The site on dUTP diphosphatase posed a problem of mixed chemistry: aliphatic side chains, which favor burial, lay beside basic residues and exposed backbone, which need polar partners or water. A helical minibinder of 69 residues had to accommodate both. All structures and binding outcomes described here were predicted by computer, not measured.

Target sequence: MNVKVKMKLLDLALKIPSFAYPGDVALDLYSRITTEIKSREIKGIPTGIAIELPMGYEAQIRPRSGLAIKHGISLVNSPGTIDTDYRGEIVAIVVNLGKEIFFINKGDRICQMAVRKVPIVELEFVSELSKTSRGEKGFGSSGK

Starting binder sequence: GAEAEEALAARVRELADVLFEILVELGSLELMSGAIQNFEFMLEDAEAPPVRRVLRELIAKFREYRDSQ

Predicted complex (target, then binder):
Amino acid sequence: MNVKVKMKLLDLALKIPSFAYPGDVALDLYSRITTEIKSREIKGIPTGIAIELPMGYEAQIRPRSGLAIKHGISLVNSPGTIDTDYRGEIVAIVVNLGKEIFFINKGDRICQMAVRKVPIVELEFVSELSKTSRGEKGFGSSGK
Amino acid sequence: GAEAEEALAARVRELADVLFEILVELGSLELMSGAIQNFEFMLEDAEAPPVRRVLRELIAKFREYRDSQ
């Protein structure tokens, strides 16, 4: 069964994001602006889209692997997920970890979006929890 | 091959170390959390064992710093 995600186009000069083939898990998003990112600079890059997700789903904003490895470009979006009640423009928060200026043209592929089903959590209140070898130990209890 | 996987893992660590320095200097715990989420996304897709190991180590390092602030 297909999941319908509503997409609002905020910049009609951009290509409409699409999956290349049925079964693709992520689609490319495009930069709405022409800009540059200097070495060690962090910049928000608007994508020209907003979405509406059905309940029980989230969208993940992911780097394009080629950009991360080759050019030292990383995403630091927080949150890195888009939940069901966010209606604002999707913005890629990009950092240039490389030594050279990274140039972005309007229409360049800048990140990917993947839609995932997430569990709906029910809480059960109990008087005890099952025991484990870790138990109630926190940080610093491993390595013995 | 195995050499290519180790080189990729080393590159990921190199870039993440630079990122750590930048985010510590900025003092932004919000962006630190974003970096952690990005590493978690990468770990979901990573198949190479040395890359997976590096990503787990980076997640732990960034979380430990953030949580100590």

The starting design presented its first two helices to the target and served as the initial running best. Every mutation below was in the binder, and the contact partners named were the target's.

The first variant, p.Leu23Gln + p.Leu31Tyr + p.Phe41Asp, replaced a leucine grazing the target's Ile42, another resting on Val76, and a ring lying against Gln60, Arg62 and Gly80. The predicted effect on binding was strongly negative. No reliable placement emerged, perhaps because all three nonpolar side chains had become more polar.

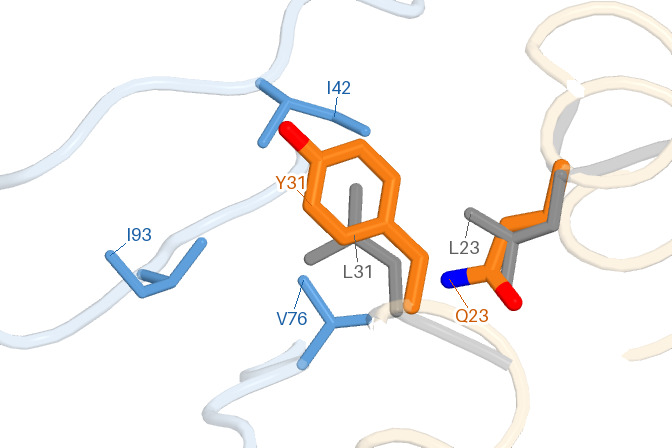
The mutations p.Leu31Tyr + p.Leu23Gln, overlaid on the earlier pose near Ile42, Val76 and Ile93, with old side chains gray, new ones orange and target residues blue. In every panel, a dashed line is a polar contact in that particular model; a bond that most other predictions lack is treated as absent in the text.

Next, p.Val18Leu + p.Glu21Lys + p.Gln37His + p.Asn38Leu altered, respectively, a contact with Leu97, a salt bridge to Arg40, a hydrogen bond to the Gly80 backbone and a contact with Pro63. Bearing these substitutions, the binder was predicted to bind far less strongly. Its position was uncertain, but a lysine facing the target's Arg40 would plausibly be repelled.

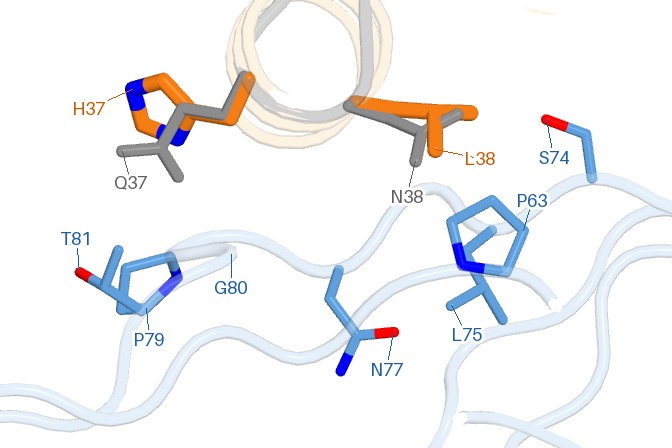
The mutations p.Asn38Leu + p.Gln37His, overlaid on the earlier pose near Pro63, Leu75 and Gly80.

In p.Leu19Glu + p.Ile22Thr + p.Ala35Val + p.Glu44Asp, the outgoing Leu19 had nestled among the target's Val76, Val95 and Leu97. Ile22 had met Arg40, Ala35 had brushed Val76, and Glu44 had paired with Arg62 and Arg116. The computed verdict was much worse binding, without a dependable pose. Burying a carboxylate in a hydrophobic patch was one likely cost.

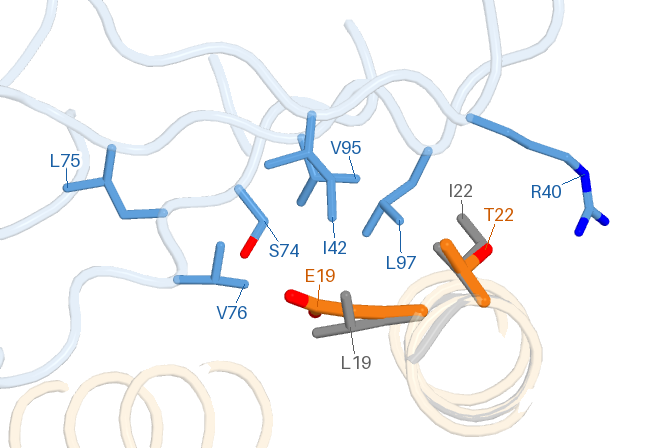
The mutations p.Leu19Glu + p.Ile22Thr, overlaid on the earlier pose near Arg40, Val76, Val95 and Leu97.

The variant p.Leu8Glu + p.Leu19Glu + p.Met32Leu + p.Leu58Lys repeated that charge, removed a leucine touching Ile69, and changed two residues lacking steady target contacts. The modelled effect was negative, and the pose was unresolved. Glu19 was again a suspect, although it had not been tested alone.

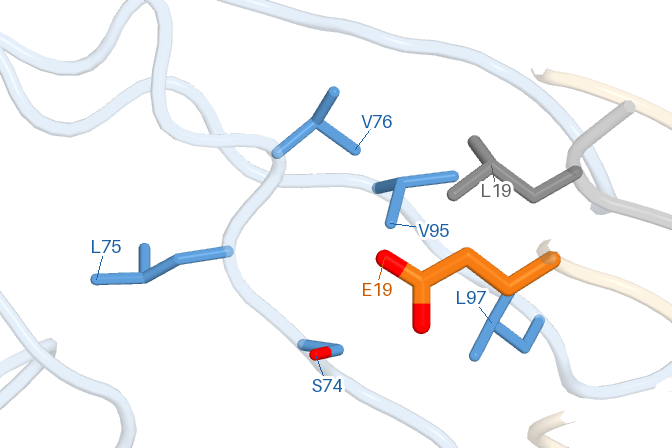
The mutation p.Leu19Glu beside the target's Val76, Val95 and Leu97.

With p.Leu15Ile + p.Leu31Phe + p.Asp45His, the contacts at stake were Leu15 with Gly72 and Leu97, Leu31 with Val76, and the salt bridge from Asp45 to Arg62. The binder was expected to bind less strongly and had no settled orientation. Histidine lacked the negative charge, and the two nonpolar replacements may have fitted poorly.

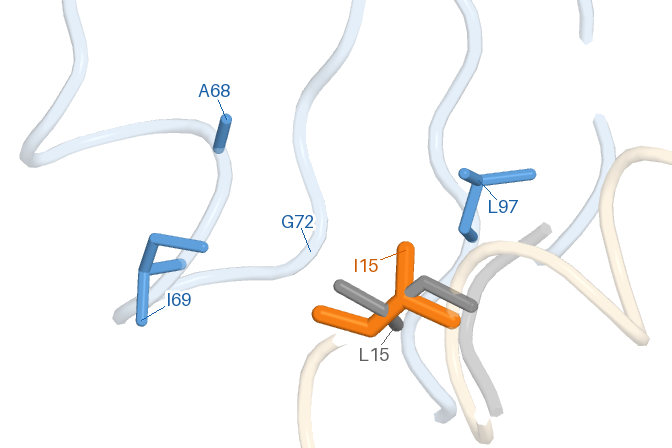
The mutation p.Leu15Ile beside the target's Ile69, Gly72 and Leu97.

The combination p.Leu19Ala + p.Glu30Arg + p.Leu58Lys shortened the leucine in the hydrophobic patch, replaced a glutamate whose backbone hydrogen-bonded to Ser78, and changed a noncontacting residue in the third helix. Predicted binding worsened sharply. No trustworthy complex was obtained, but alanine would probably leave the patch underfilled.

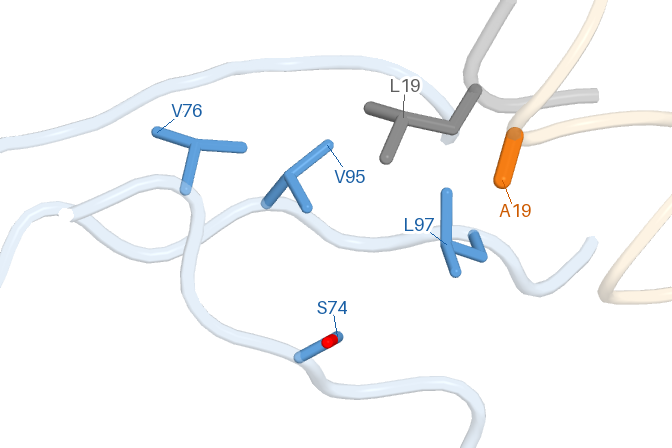
The mutation p.Leu19Ala near the target's Val76, Val95 and Leu97.

In p.Leu31Trp + p.Ala35Leu + p.Glu44Asp, two residues facing Val76 grew, while the acid paired with Arg62 and Arg116 shortened. The computed effect was strongly negative, with no secure docking. Crowding around the target's Val76 and the shorter reach of aspartate were both possible causes.

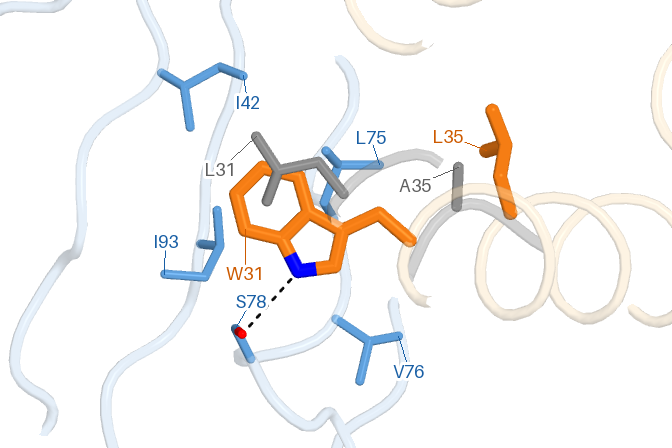
The mutations p.Leu31Trp + p.Ala35Leu near the target's Ile42, Val76 and Ile93.

The variant p.Glu30Leu + p.Gln37His + p.Phe41Asn changed the residues hydrogen-bonded to Ser78 and Gly80, together with the ring against Gln60 and Arg62. It was predicted to bind less strongly, and its placement was unclear. A small amide presumably could not supply the ring's broad contact surface.

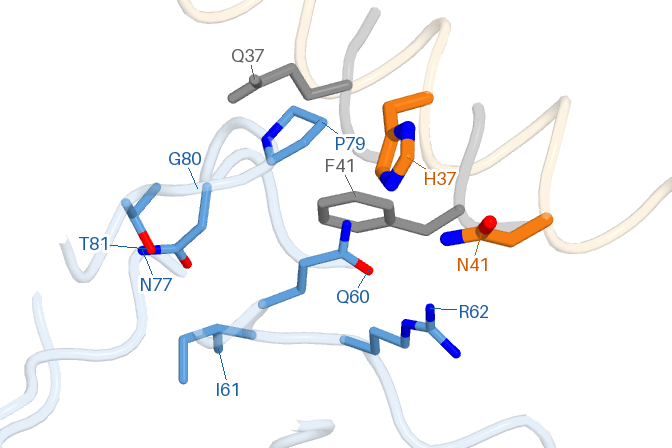
The mutations p.Phe41Asn + p.Gln37His near the target's Gln60, Arg62 and Gly80.

Then p.Glu3Ala + p.Leu19Ala + p.Glu30Arg revisited the hydrophobic patch and the Ser78 contact, alongside a residue with no steady partner. The modelled verdict was much worse binding, again without a credible pose. The recurrence implicated Ala19, Arg30 or both, but could not separate them.

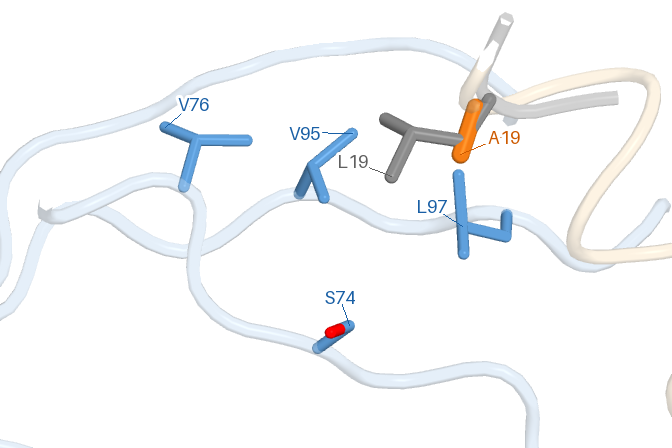
The mutation p.Leu19Ala with the target's Ser74, Val76, Val95 and Leu97.

In p.Leu31Pro + p.Phe41Met + p.Glu44Tyr, the binder exchanged its leucine on Val76, its ring on Gln60 and Arg62, and its acid bridging Arg62 and Arg116. The predicted effect was negative, and the arrangement remained uncertain. Proline may have distorted the second helix, while tyrosine could not form salt bridges.

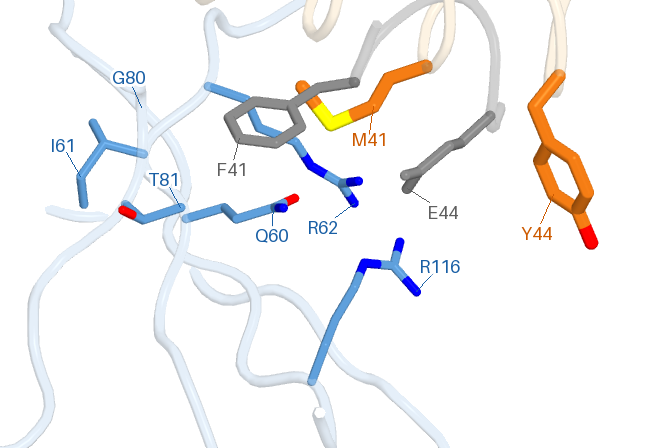
The mutations p.Phe41Met + p.Glu44Tyr near the target's Gln60, Arg62 and Arg116.

The variant p.Val18Ile + p.Leu26Lys + p.Asn38Gln replaced residues that touched Leu97, grazed Ile42 and lay against Pro63, respectively. So substituted, the binder was predicted to bind more strongly, and it became the running best. Ile18 retained the Leu97 contact, Lys26 settled against Ile42, and Gln38 hydrogen-bonded to the Ile61 backbone while contacting Leu75. The binder's Glu25 also gained a salt bridge to Arg40. Glutamine's extra methylene probably brought its amide within reach of the backbone, although no mutation could be credited individually.

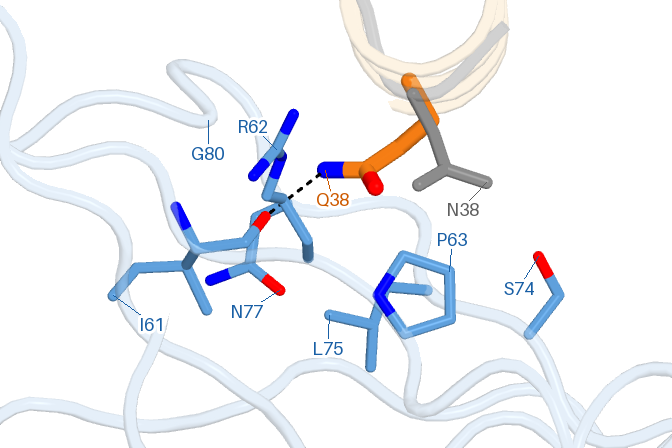
The mutation p.Asn38Gln near the target's Ile61, Pro63 and Leu75.

On this background, p.Leu19Ile + p.Glu21Lys + p.Ala35Tyr altered the hydrophobic patch contact, the Arg40 salt bridge and the small residue skimming Val76. Computed binding worsened greatly, and no pose was convincing. Charge reversal, tyrosine's bulk or isoleucine's different branching could each have contributed.

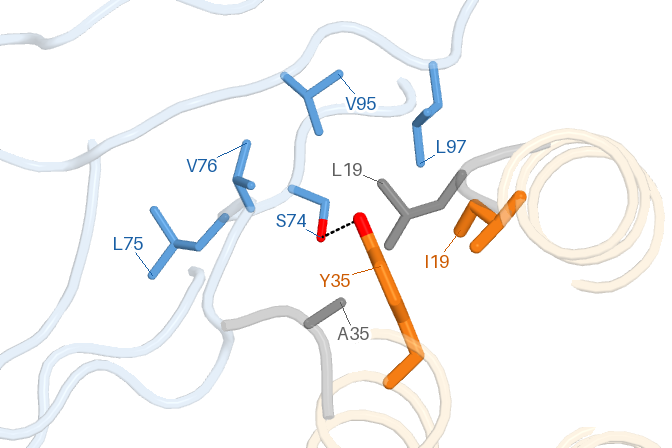
The mutations p.Leu19Ile + p.Ala35Tyr near the target's Val76, Val95 and Leu97.

Next, p.Leu23Tyr + p.Phe41Gly + p.Asp45Lys replaced a leucine lightly touching Ile42 and Val76, and two partners of Arg62, the ring and an acid. The predicted effect was strongly negative. The pose was undetermined, but glycine offered no side chain for packing, and lysine would likely repel the arginine.

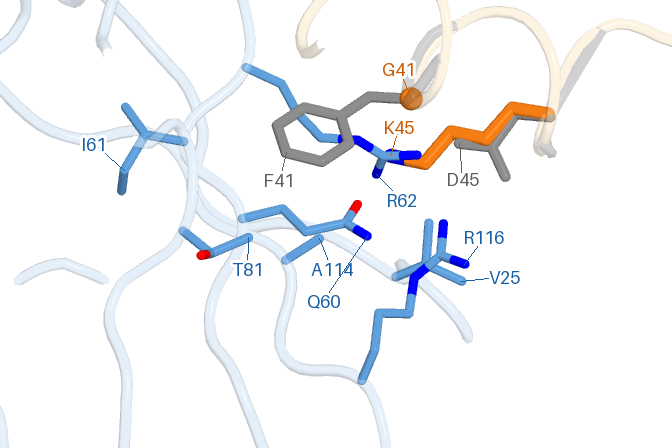
The mutations p.Phe41Gly + p.Asp45Lys, overlaid on the earlier pose near Gln60, Arg62 and Arg116.

In p.Arg11Glu + p.Gly34Ala + p.Gln37Glu, the outgoing Arg11 and Gln37 had hydrogen-bonded to the backbones of Ile69 and Gly80, while Gly34 had skimmed Val76, Asn77 and Ser78. The binder was expected to bind far less strongly. Glu11 only grazed Ile69, Ala34 pressed against Val76 and Asn77, and Glu37 stayed against Gly80 but hydrogen-bonded to Thr81. The binder's Gln38 lost Leu75, and Phe41 lost Gly80. Carboxylates cannot donate hydrogen bonds to backbone carbonyls, and the added methyl may have displaced the helix.

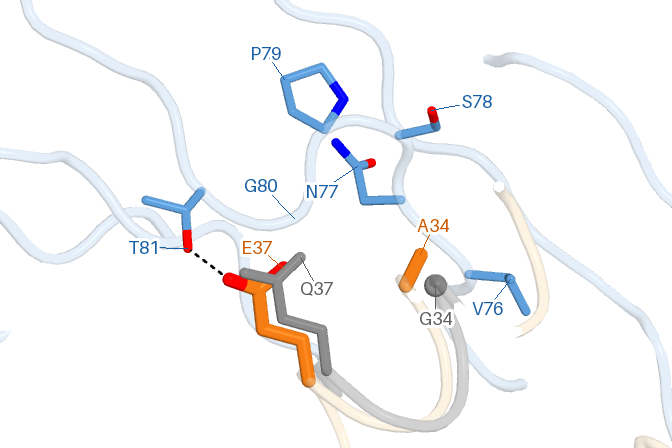
The mutations p.Gln37Glu + p.Gly34Ala near the target's Val76, Asn77, Gly80 and Thr81.

The variant p.Leu8Glu + p.Gln37Arg + p.Phe41Tyr + p.Arg52Ile changed a leucine now only brushing Ile69, the glutamine bonded to Gly80, the ring on Gln60, Arg62 and Gly80, and a noncontacting arginine. The computed verdict was improved binding, making this the running best. Glu8 lay against Leu67 and Lys70, forming a salt bridge with the latter. Arg37 moved onto Pro79, Tyr41 kept Gln60 and Arg62 and added a backbone hydrogen bond with Arg62, and Ile52 had no steady partner. The binder's Phe39 and Met42 gained contacts with Ile69 and Gly66, respectively. The new charge pair and retained ring plausibly helped, suggesting that Glu8's earlier poor showing reflected its companions, such as Glu19.

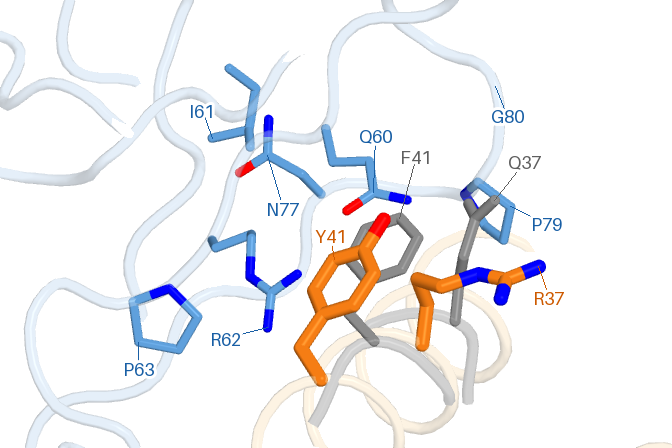
The mutations p.Phe41Tyr + p.Gln37Arg near the target's Gln60, Arg62 and Pro79.

From there, p.Arg37Lys + p.Met42Ala + p.Ala48Ser replaced the arginine on Pro79, the methionine on Gly66 and Ile69, and a loop residue without steady contacts. The predicted effect was positive, and all three mutations were carried forward. Lys37 lay along Ser78 and Pro79, Ala42 only skimmed Gly66 and Leu67, and Ser48 had no steady partner. Smaller side chains may have eased the fit, but the contacts did not clearly explain the gain.

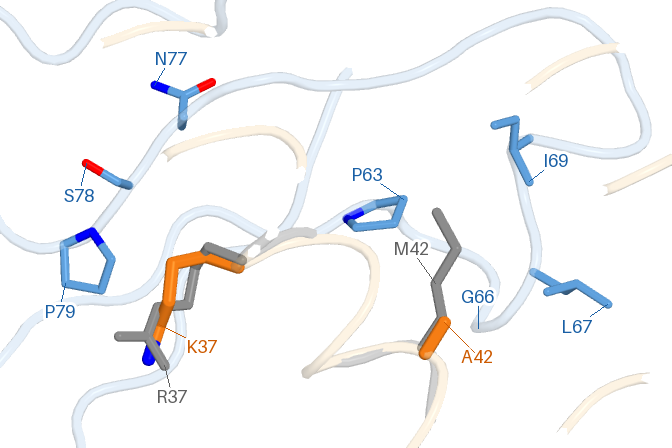
The mutations p.Met42Ala + p.Arg37Lys near the target's Gly66, Leu67, Ser78 and Pro79.

This last variant was the overall best, with a confidently modelled interface and far better predicted binding than the start.

Final binder sequence: GAEAEEAEAARVRELADILFEILVEKGSLELMSGAIKQFEYALEDAESPPVIRVLRELIAKFREYRDSQ

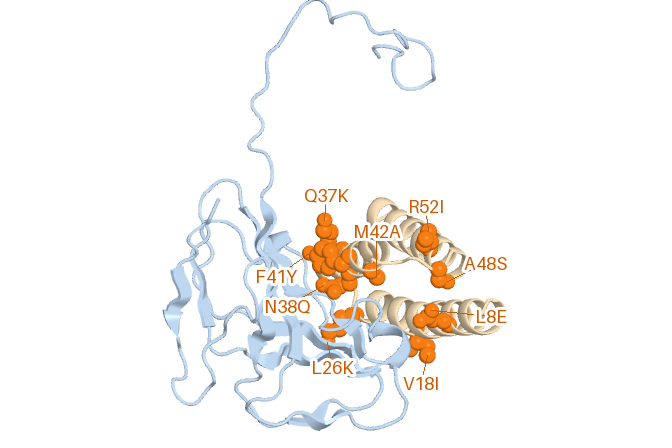
The final complex, with the target pale blue, the binder pale orange and side chains differing from the start as orange spheres.

For this target, the predictions favored an aliphatic center: binder leucines at 15, 19 and 31 covering the target's Ile69, Leu97, Val95, Val76 and Ile93, with Ile22 and Lys26 against Ile42. Around it they favored acids facing basic target residues, namely Glu8 for Lys70, Glu21 for Arg40, and Glu44 and Asp45 for Arg62. The binder's second helix fared best with an aromatic ring at 41 against Gln60 and Arg62, a glutamine at 38 reaching the target's backbone, and a lysine at 37 along Ser78 and Pro79.

Because mutations always came in groups, the cautions were inferences. The predictions disfavored variants that replaced Leu19 or Leu31, enlarged Gly34 or Ala35 beside the target's Val76, removed the ring at 41, put acids at 11 and 37, or set positive charges opposite the target's arginines.